The binder covers a patch of β-strands and adjoining loops on a bacterial lipoyl-binding domain-containing protein. The patch has exposed methionine, valine and leucine side chains, with charged residues among them. The binder, an 89-residue helical minibinder, meets it mainly with helices 3 and 4. Nothing here has been made or assayed, and all structures and binding effects are predictions.

Target: MIELVISQEEWPAEQQVDGMVAEWKAAVGDTVKLGETILEIVVVKTNMEVPAPVSGILQEICVAKGELFKPETVLARIG

Starting binder: SKSLKELREELIKKANELKDLVENGKVKKVSDVEGYVKEILDLAEKIAEKRGESSDNMHFYMETLVESVGKGKSDAMVRILNNVKAWAQ

Structure prediction before any mutation:
């Protein structure tokens, strides 16, 4: 089971604020491919497309659309 | 017309006023925030125009704030308003 996270190192330059999930582009139960964009997030002015870190099935969404999260938060599980 | 500095200060002031209402338990329904949302978005559009940037993320933040009011999620409202202030900086 692989956890989808965005590390502090990958975080945009703006610090001390949360990211927000803008859209999940896959649903729980979907097969995803390594590198496929499965999530879009917003950090203040930065929009990031987040690729699947492995191929597998999206098993769990841990942070829903419109929810805020910090770096290193588990966003989803793929396996 | 107002300067970029004045617009930023006004937006931050409005965001702080709304944050105070949330923290004091005075935001119970969407109508409690509609005026603030309109003013913040009007200011954000003017700021974005002066910066040559999009205000789309501010529209997303305000949409999400309104949804949080409907769900009674005061902590989410406060966190969103912190991002709103960061956007204006």
């Amino acid at each position: 089971m692989i956890e989808l996270v965005i590390s502090q190192e990958e975080w945009p330059a703006e610090q001390q604020v949360d990211g927000m999930v803008a859209e999940w582009k896959a649903a729980v139960g979907d097969t995803v491919k390594l590198g496929e964009t499965i999530l879009e997030i917003v950090v203040v002015k930065t929009n990031m497309e987040v690729p699947a870190p492995v191929s597998g099935i999206l098993q769990e969404i841990c942070v829903a659309k419109g929810e805020l999260f910090k770096p290193e938060t588990v966003l989803a599980r793929i396996g | 017309s107002k300067s970029l500095k004045e617009l930023r200060e006004e937006l931050i002031k409005k965001a702080n006023e709304l944050k105070d209402l949330v923290e004091n338990g005075k935001v119970k329904k969407v109508s409690d925030v509609e005026g603030y949302v309109k003013e913040i978005l009007d200011l954000a559009e003017k700021i974005a125009e002066k910066r040559g940037e999009s205000s789309d993320n501010m529209h997303f933040y305000m949409e999400t704030l309104v949804e949080s009011v409907g769900k009674g999620k005061s902590d989410a409202m406060v966190r969103i308003l912190n991002n709103v202030k960061a956007w204006a900086q």

Each design makes one replacement in the reference, the best binder so far, which is initially the starting sequence.

Glu53Asp shortens a binder loop residue that forms a salt bridge with target Lys45. My read of the prediction is probably no real difference in affinity, so the reference stays. Asp53 has no steady target contact, which suggests that the bridge contributes little.

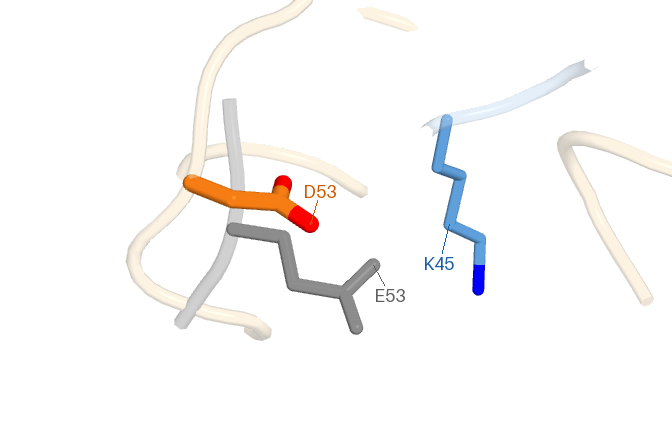
Glu53Asp beside target Lys45, with the old side chain gray, the new one orange and target residues blue. The close-ups each come from a single predicted structure, whose polar contacts are dashed; only those that persist from model to model count as bonds in the text.

Trp87Gln replaces a helix 4 ring that lies against target Val44 and Lys45. Modelled binding drops sharply, and Trp87 is kept. The complex has no reliable predicted arrangement, so new contacts cannot be read. Glutamine probably cannot match the broad nonpolar cover that tryptophan gives the valine and the lysine's hydrocarbon stem.

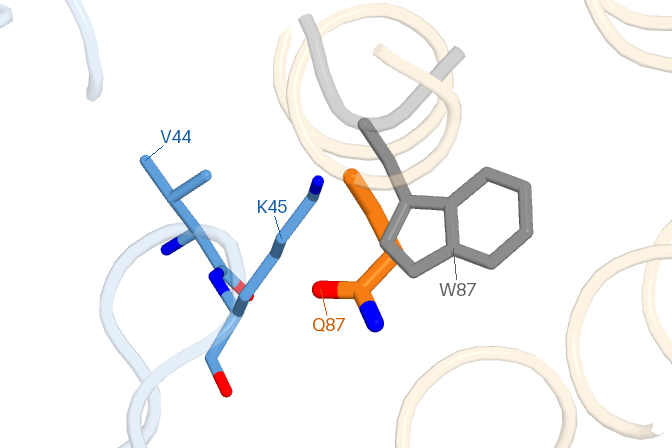
Trp87Gln with target Val44 and Lys45.

Ala76Lys lengthens a helix 4 residue that only grazes target Leu68. Computed binding is tighter, and this design becomes the reference. Lys76 forms a salt bridge with target Glu67, hydrogen-bonds to the Gly66 backbone and rests against Leu68. Its length and charged tip apparently reach partners that alanine cannot.

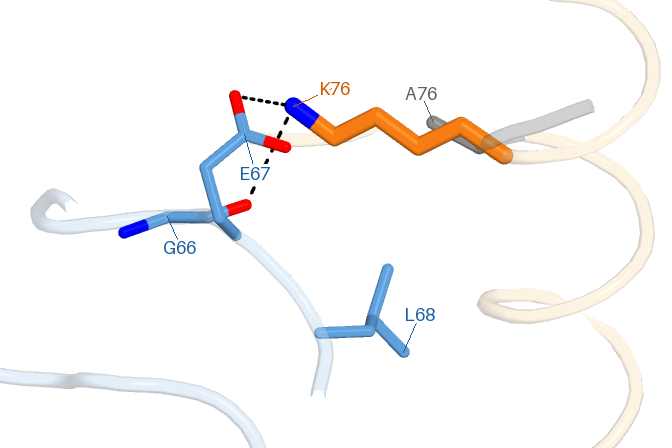
Ala76Lys with target Gly66, Glu67 and Leu68.

Asn57Val alters a helix 3 residue that packs against target Val42 and hydrogen-bonds to Asn47 and the Val44 backbone. The variant is expected to lose affinity and is set aside. Val57 still meets Val42, but its side chain cannot hydrogen-bond, the likely cost. Elsewhere, binder Phe60 gains contact with Val42, while binder Tyr61 loses its packing on Val44 and the Glu53 salt bridge disappears.

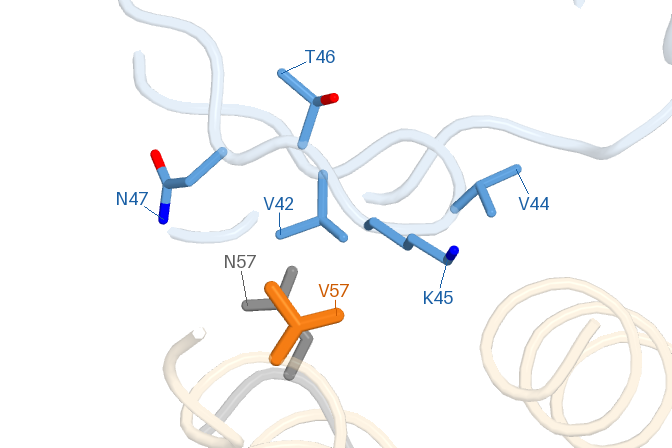
Asn57Val with target Val42, Val44 and Asn47.

Asn57Ala trims the same hydrogen-bonding amide back to a methyl group. The change seems to hurt predicted binding, so Asn57 stays. Ala57 only brushes target Val42, Val44 and Lys45. Binder Phe60 again picks up Val42, which apparently does not make up for the missing polar contacts.

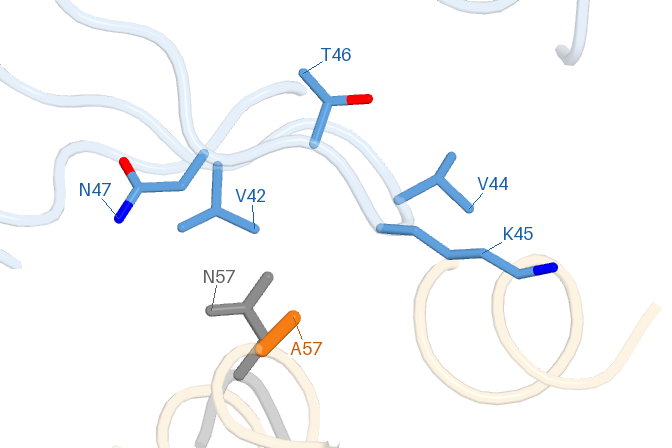
Asn57Ala with target Val42, Val44 and Lys45.

Lys76Arg changes the cation that contacts target Gly66, Glu67 and Leu68. I read the prediction as a probable loss in affinity, and the reference keeps lysine. Arg76 retains the Glu67 salt bridge and Leu68 packing, but lacks the Gly66 backbone hydrogen bond. Lysine's compact ammonium group may fit there better than a broad guanidinium.

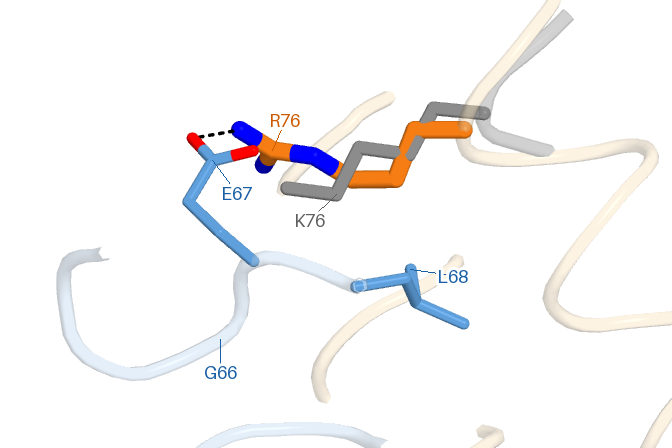
Lys76Arg with target Gly66, Glu67 and Leu68.

Asn57Leu puts a nonpolar side chain of similar shape where the amide engages target Val42, Val44 and Asn47. Binding falls steeply in the model, and the design is dropped. No dependable binding geometry emerges. Leucine may crowd a polar site whose hydrogen bonds it cannot supply, but there are no contacts to confirm this.

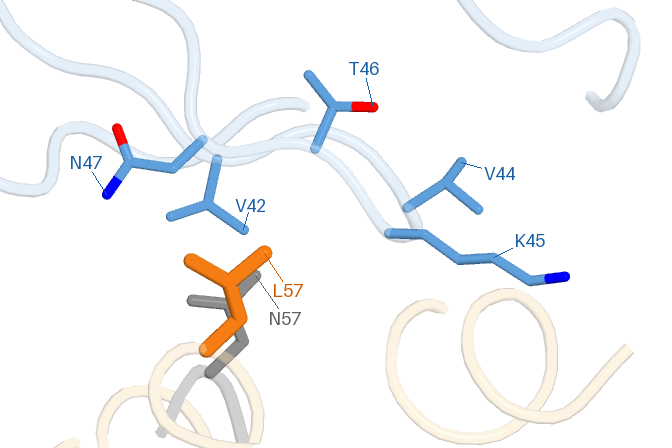
Asn57Leu with target Val42, Val44 and Asn47.

Asn57Pro exchanges that amide, with its links to target Val44 and Asn47, for a rigid ring. The computed result is weaker binding, leaving the reference unchanged. Pro57 leans on target Lys45, and binder Phe60 gains Val42. As with valine and alanine, nonpolar contact seems a poor trade for the hydrogen bonds.

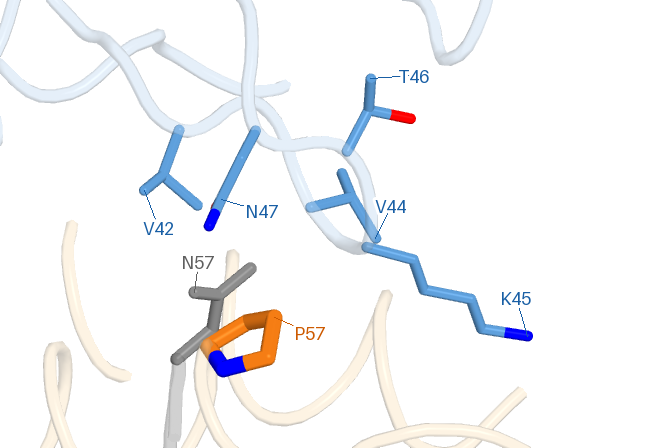
Asn57Pro with target Val44, Lys45 and Asn47.

Lys76Ile places a branched hydrocarbon where lysine meets target Gly66, Glu67 and Leu68. This variant is predicted to lose a great deal of affinity, so Lys76 remains. Ile76 makes only glancing contact with Leu68. Losing the salt bridge and hydrogen bond probably explains part of the drop, though alanine also lacks them, so isoleucine's shape may add a cost.

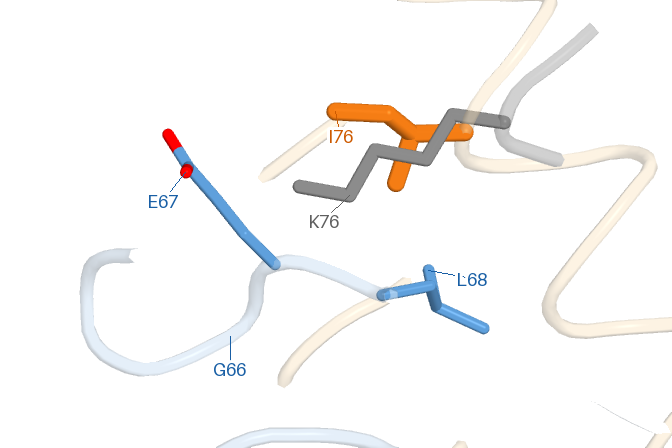
Lys76Ile with target Gly66, Glu67 and Leu68.

Phe60Trp enlarges a helix 3 ring that sits on target Met20, Val21 and Ala22. The replacement appears to hurt modelled binding and is not kept. Trp60 contacts Met20, Ala22 and Val42, and binder Arg79 gains a hydrogen bond to the Leu68 backbone. However, binder Tyr61 loses Val42 and binder Ile80 loses Met20, suggesting that the larger ring disturbs its neighbours' packing.

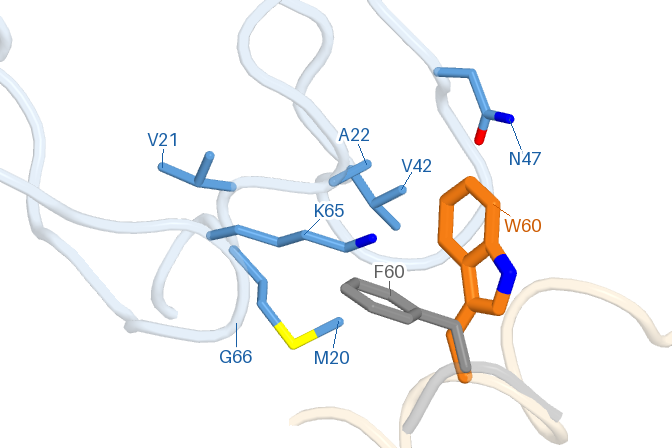
Phe60Trp with target Met20, Val21, Ala22 and Val42.

Thr64Val swaps a hydroxyl for a methyl on a helix 3 residue packed against target Met20 and Gly66. My reading of the model is a probable gain in affinity, and this becomes the reference. Val64 keeps the same partners, while binder Lys76 loses its packing on Leu68. No new contact explains the gain, but a wholly nonpolar side chain plausibly suits methionine better and avoids burying a hydroxyl.

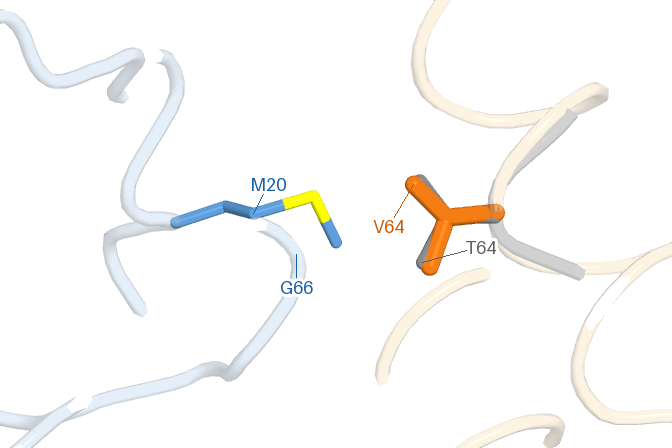
Thr64Val with target Met20 and Gly66.

Arg8Lys exchanges cations at a helix 1 position with no steady target contact. Predicted binding holds level, and the reference keeps arginine. Lys8 also stays clear of the target, as fits a conservative replacement away from the interface.

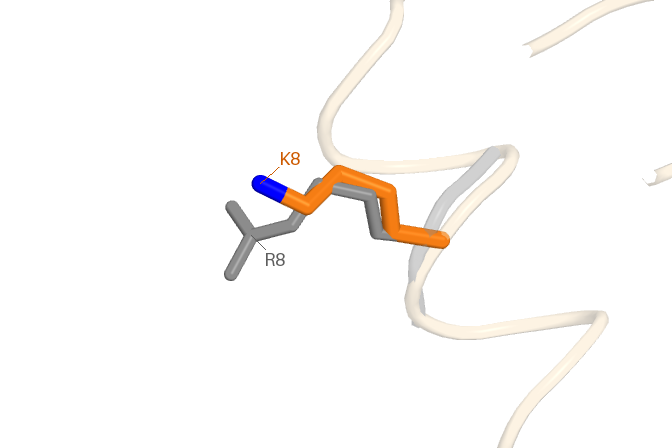
Arg8Lys, with no target residue near enough to be drawn.

Arg79Gln neutralizes a helix 4 residue that forms a salt bridge with target Asp18 and lies against Leu68. Binding computes as weaker, so Arg79 stays. Gln79 hardly reaches either partner, probably lacking both the charge and the length.

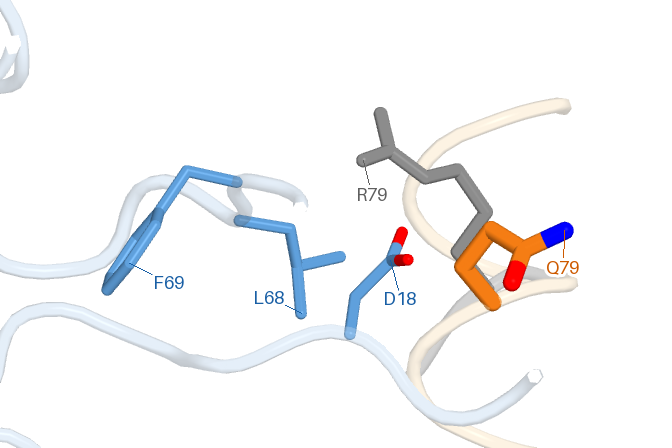
Arg79Gln with target Asp18, Leu68 and Phe69.

Ala86Leu enlarges a helix 4 residue that contacts target Val44. The variant is expected to gain affinity and becomes the reference. Leu86 spans target Val17 and Val44, and binder Asn83 now packs against Val44 too. Leucine likely covers hydrophobic surface that alanine leaves open.

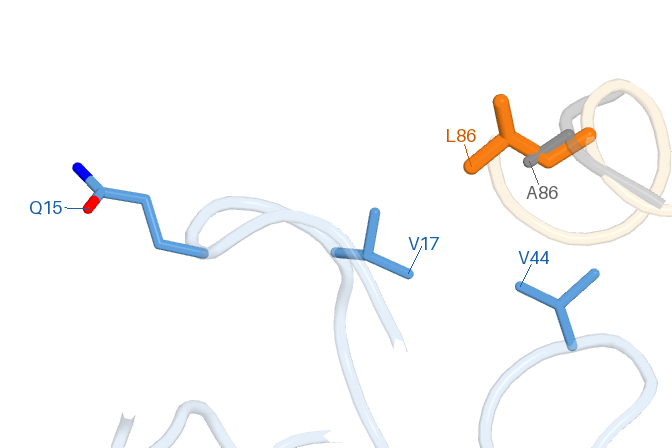
Ala86Leu with target Gln15, Val17 and Val44.

Asn57Gly removes the side chain that engages target Val42, Val44 and Asn47. The change seems to hurt predicted binding badly and is discarded. Gly57 scarcely meets Val42, and binder Asn83 loses its packing on Val44. Beyond giving up the hydrogen bonds, glycine may loosen helix 3.

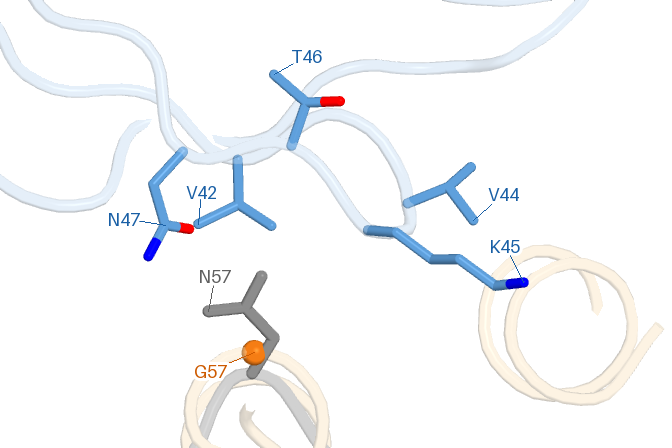
Asn57Gly with target Val42, Val44 and Asn47.

Arg79Lys keeps the positive charge on the residue that contacts target Asp18 and Leu68. My read is a probable loss in computed affinity, so arginine is retained. Lys79 still lies against Leu68 but forms no salt bridge, and binder Asn83 loses Val44. Together with the glutamine result, this suggests that pairing with Asp18 takes arginine's reach and geometry as well as its charge.

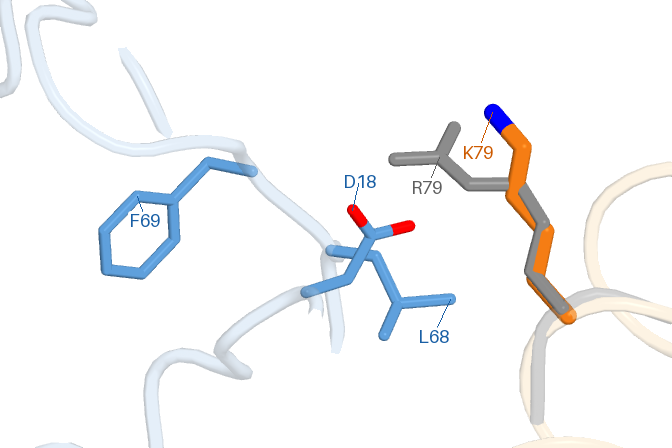
Arg79Lys with target Asp18, Leu68 and Phe69.

Phe60Pro replaces the aromatic ring resting on target Met20, Val21 and Ala22. Modelled binding drops sharply, and Phe60 stays. Pro60 only skims Met20, while binder Ile80 loses Met20 and Asn83 loses Val44. Binder Asn57 gains packing and a backbone hydrogen bond with target Lys45, and Lys76 regains Leu68. These evidently do not offset the lost ring, and proline may also distort the helix.

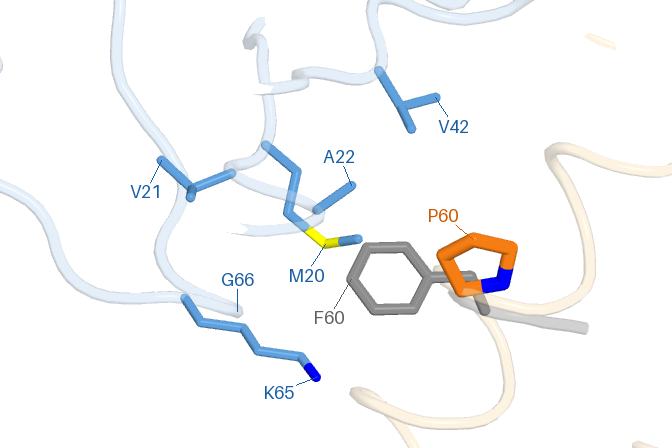
Phe60Pro with target Met20, Val21 and Ala22.

The best design overall is Thr64Val + Ala76Lys + Ala86Leu. It is predicted to bind far better than the starting binder, with a confidently modelled interface.

Final binder: SKSLKELREELIKKANELKDLVENGKVKKVSDVEGYVKEILDLAEKIAEKRGESSDNMHFYMEVLVESVGKGKSDKMVRILNNVKLWAQ

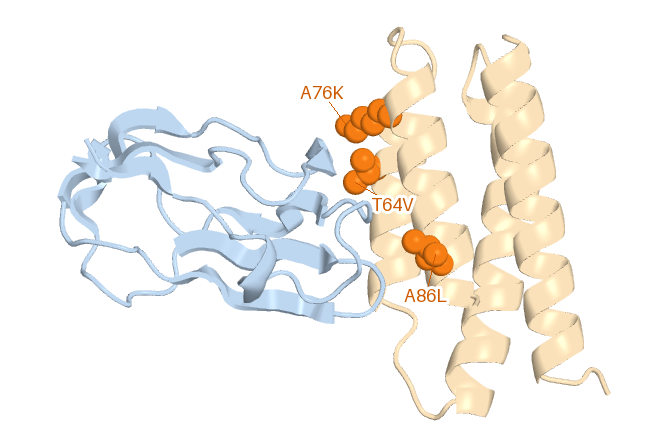
The final complex, with the target pale blue, the binder pale orange and the side chains of Thr64Val + Ala76Lys + Ala86Leu as orange spheres.

The predictions favor well-fitted nonpolar cover over this target's hydrophobic surface. Around target Met20, that means phenylalanine at binder position 60 and valine at 64, alongside Tyr61 and Ile80, which make contacts but are not varied here. Around target Val17, Val44 and Lys45, it means leucine at binder position 86 and tryptophan at 87.

The favored polar contacts depend on the exact side chain. Binder position 57 prefers asparagine, for target Asn47 and the Val44 backbone. Position 76 prefers lysine, for target Glu67 and the Gly66 backbone, and position 79 prefers arginine, for target Asp18. Conservative replacements at binder positions 8 and 53 make little predicted difference. The models argue against nonpolar residues or glycine at 57, tryptophan or proline at 60, isoleucine at 76, glutamine at 79 or 87, and treating lysine and arginine as interchangeable at 76 and 79.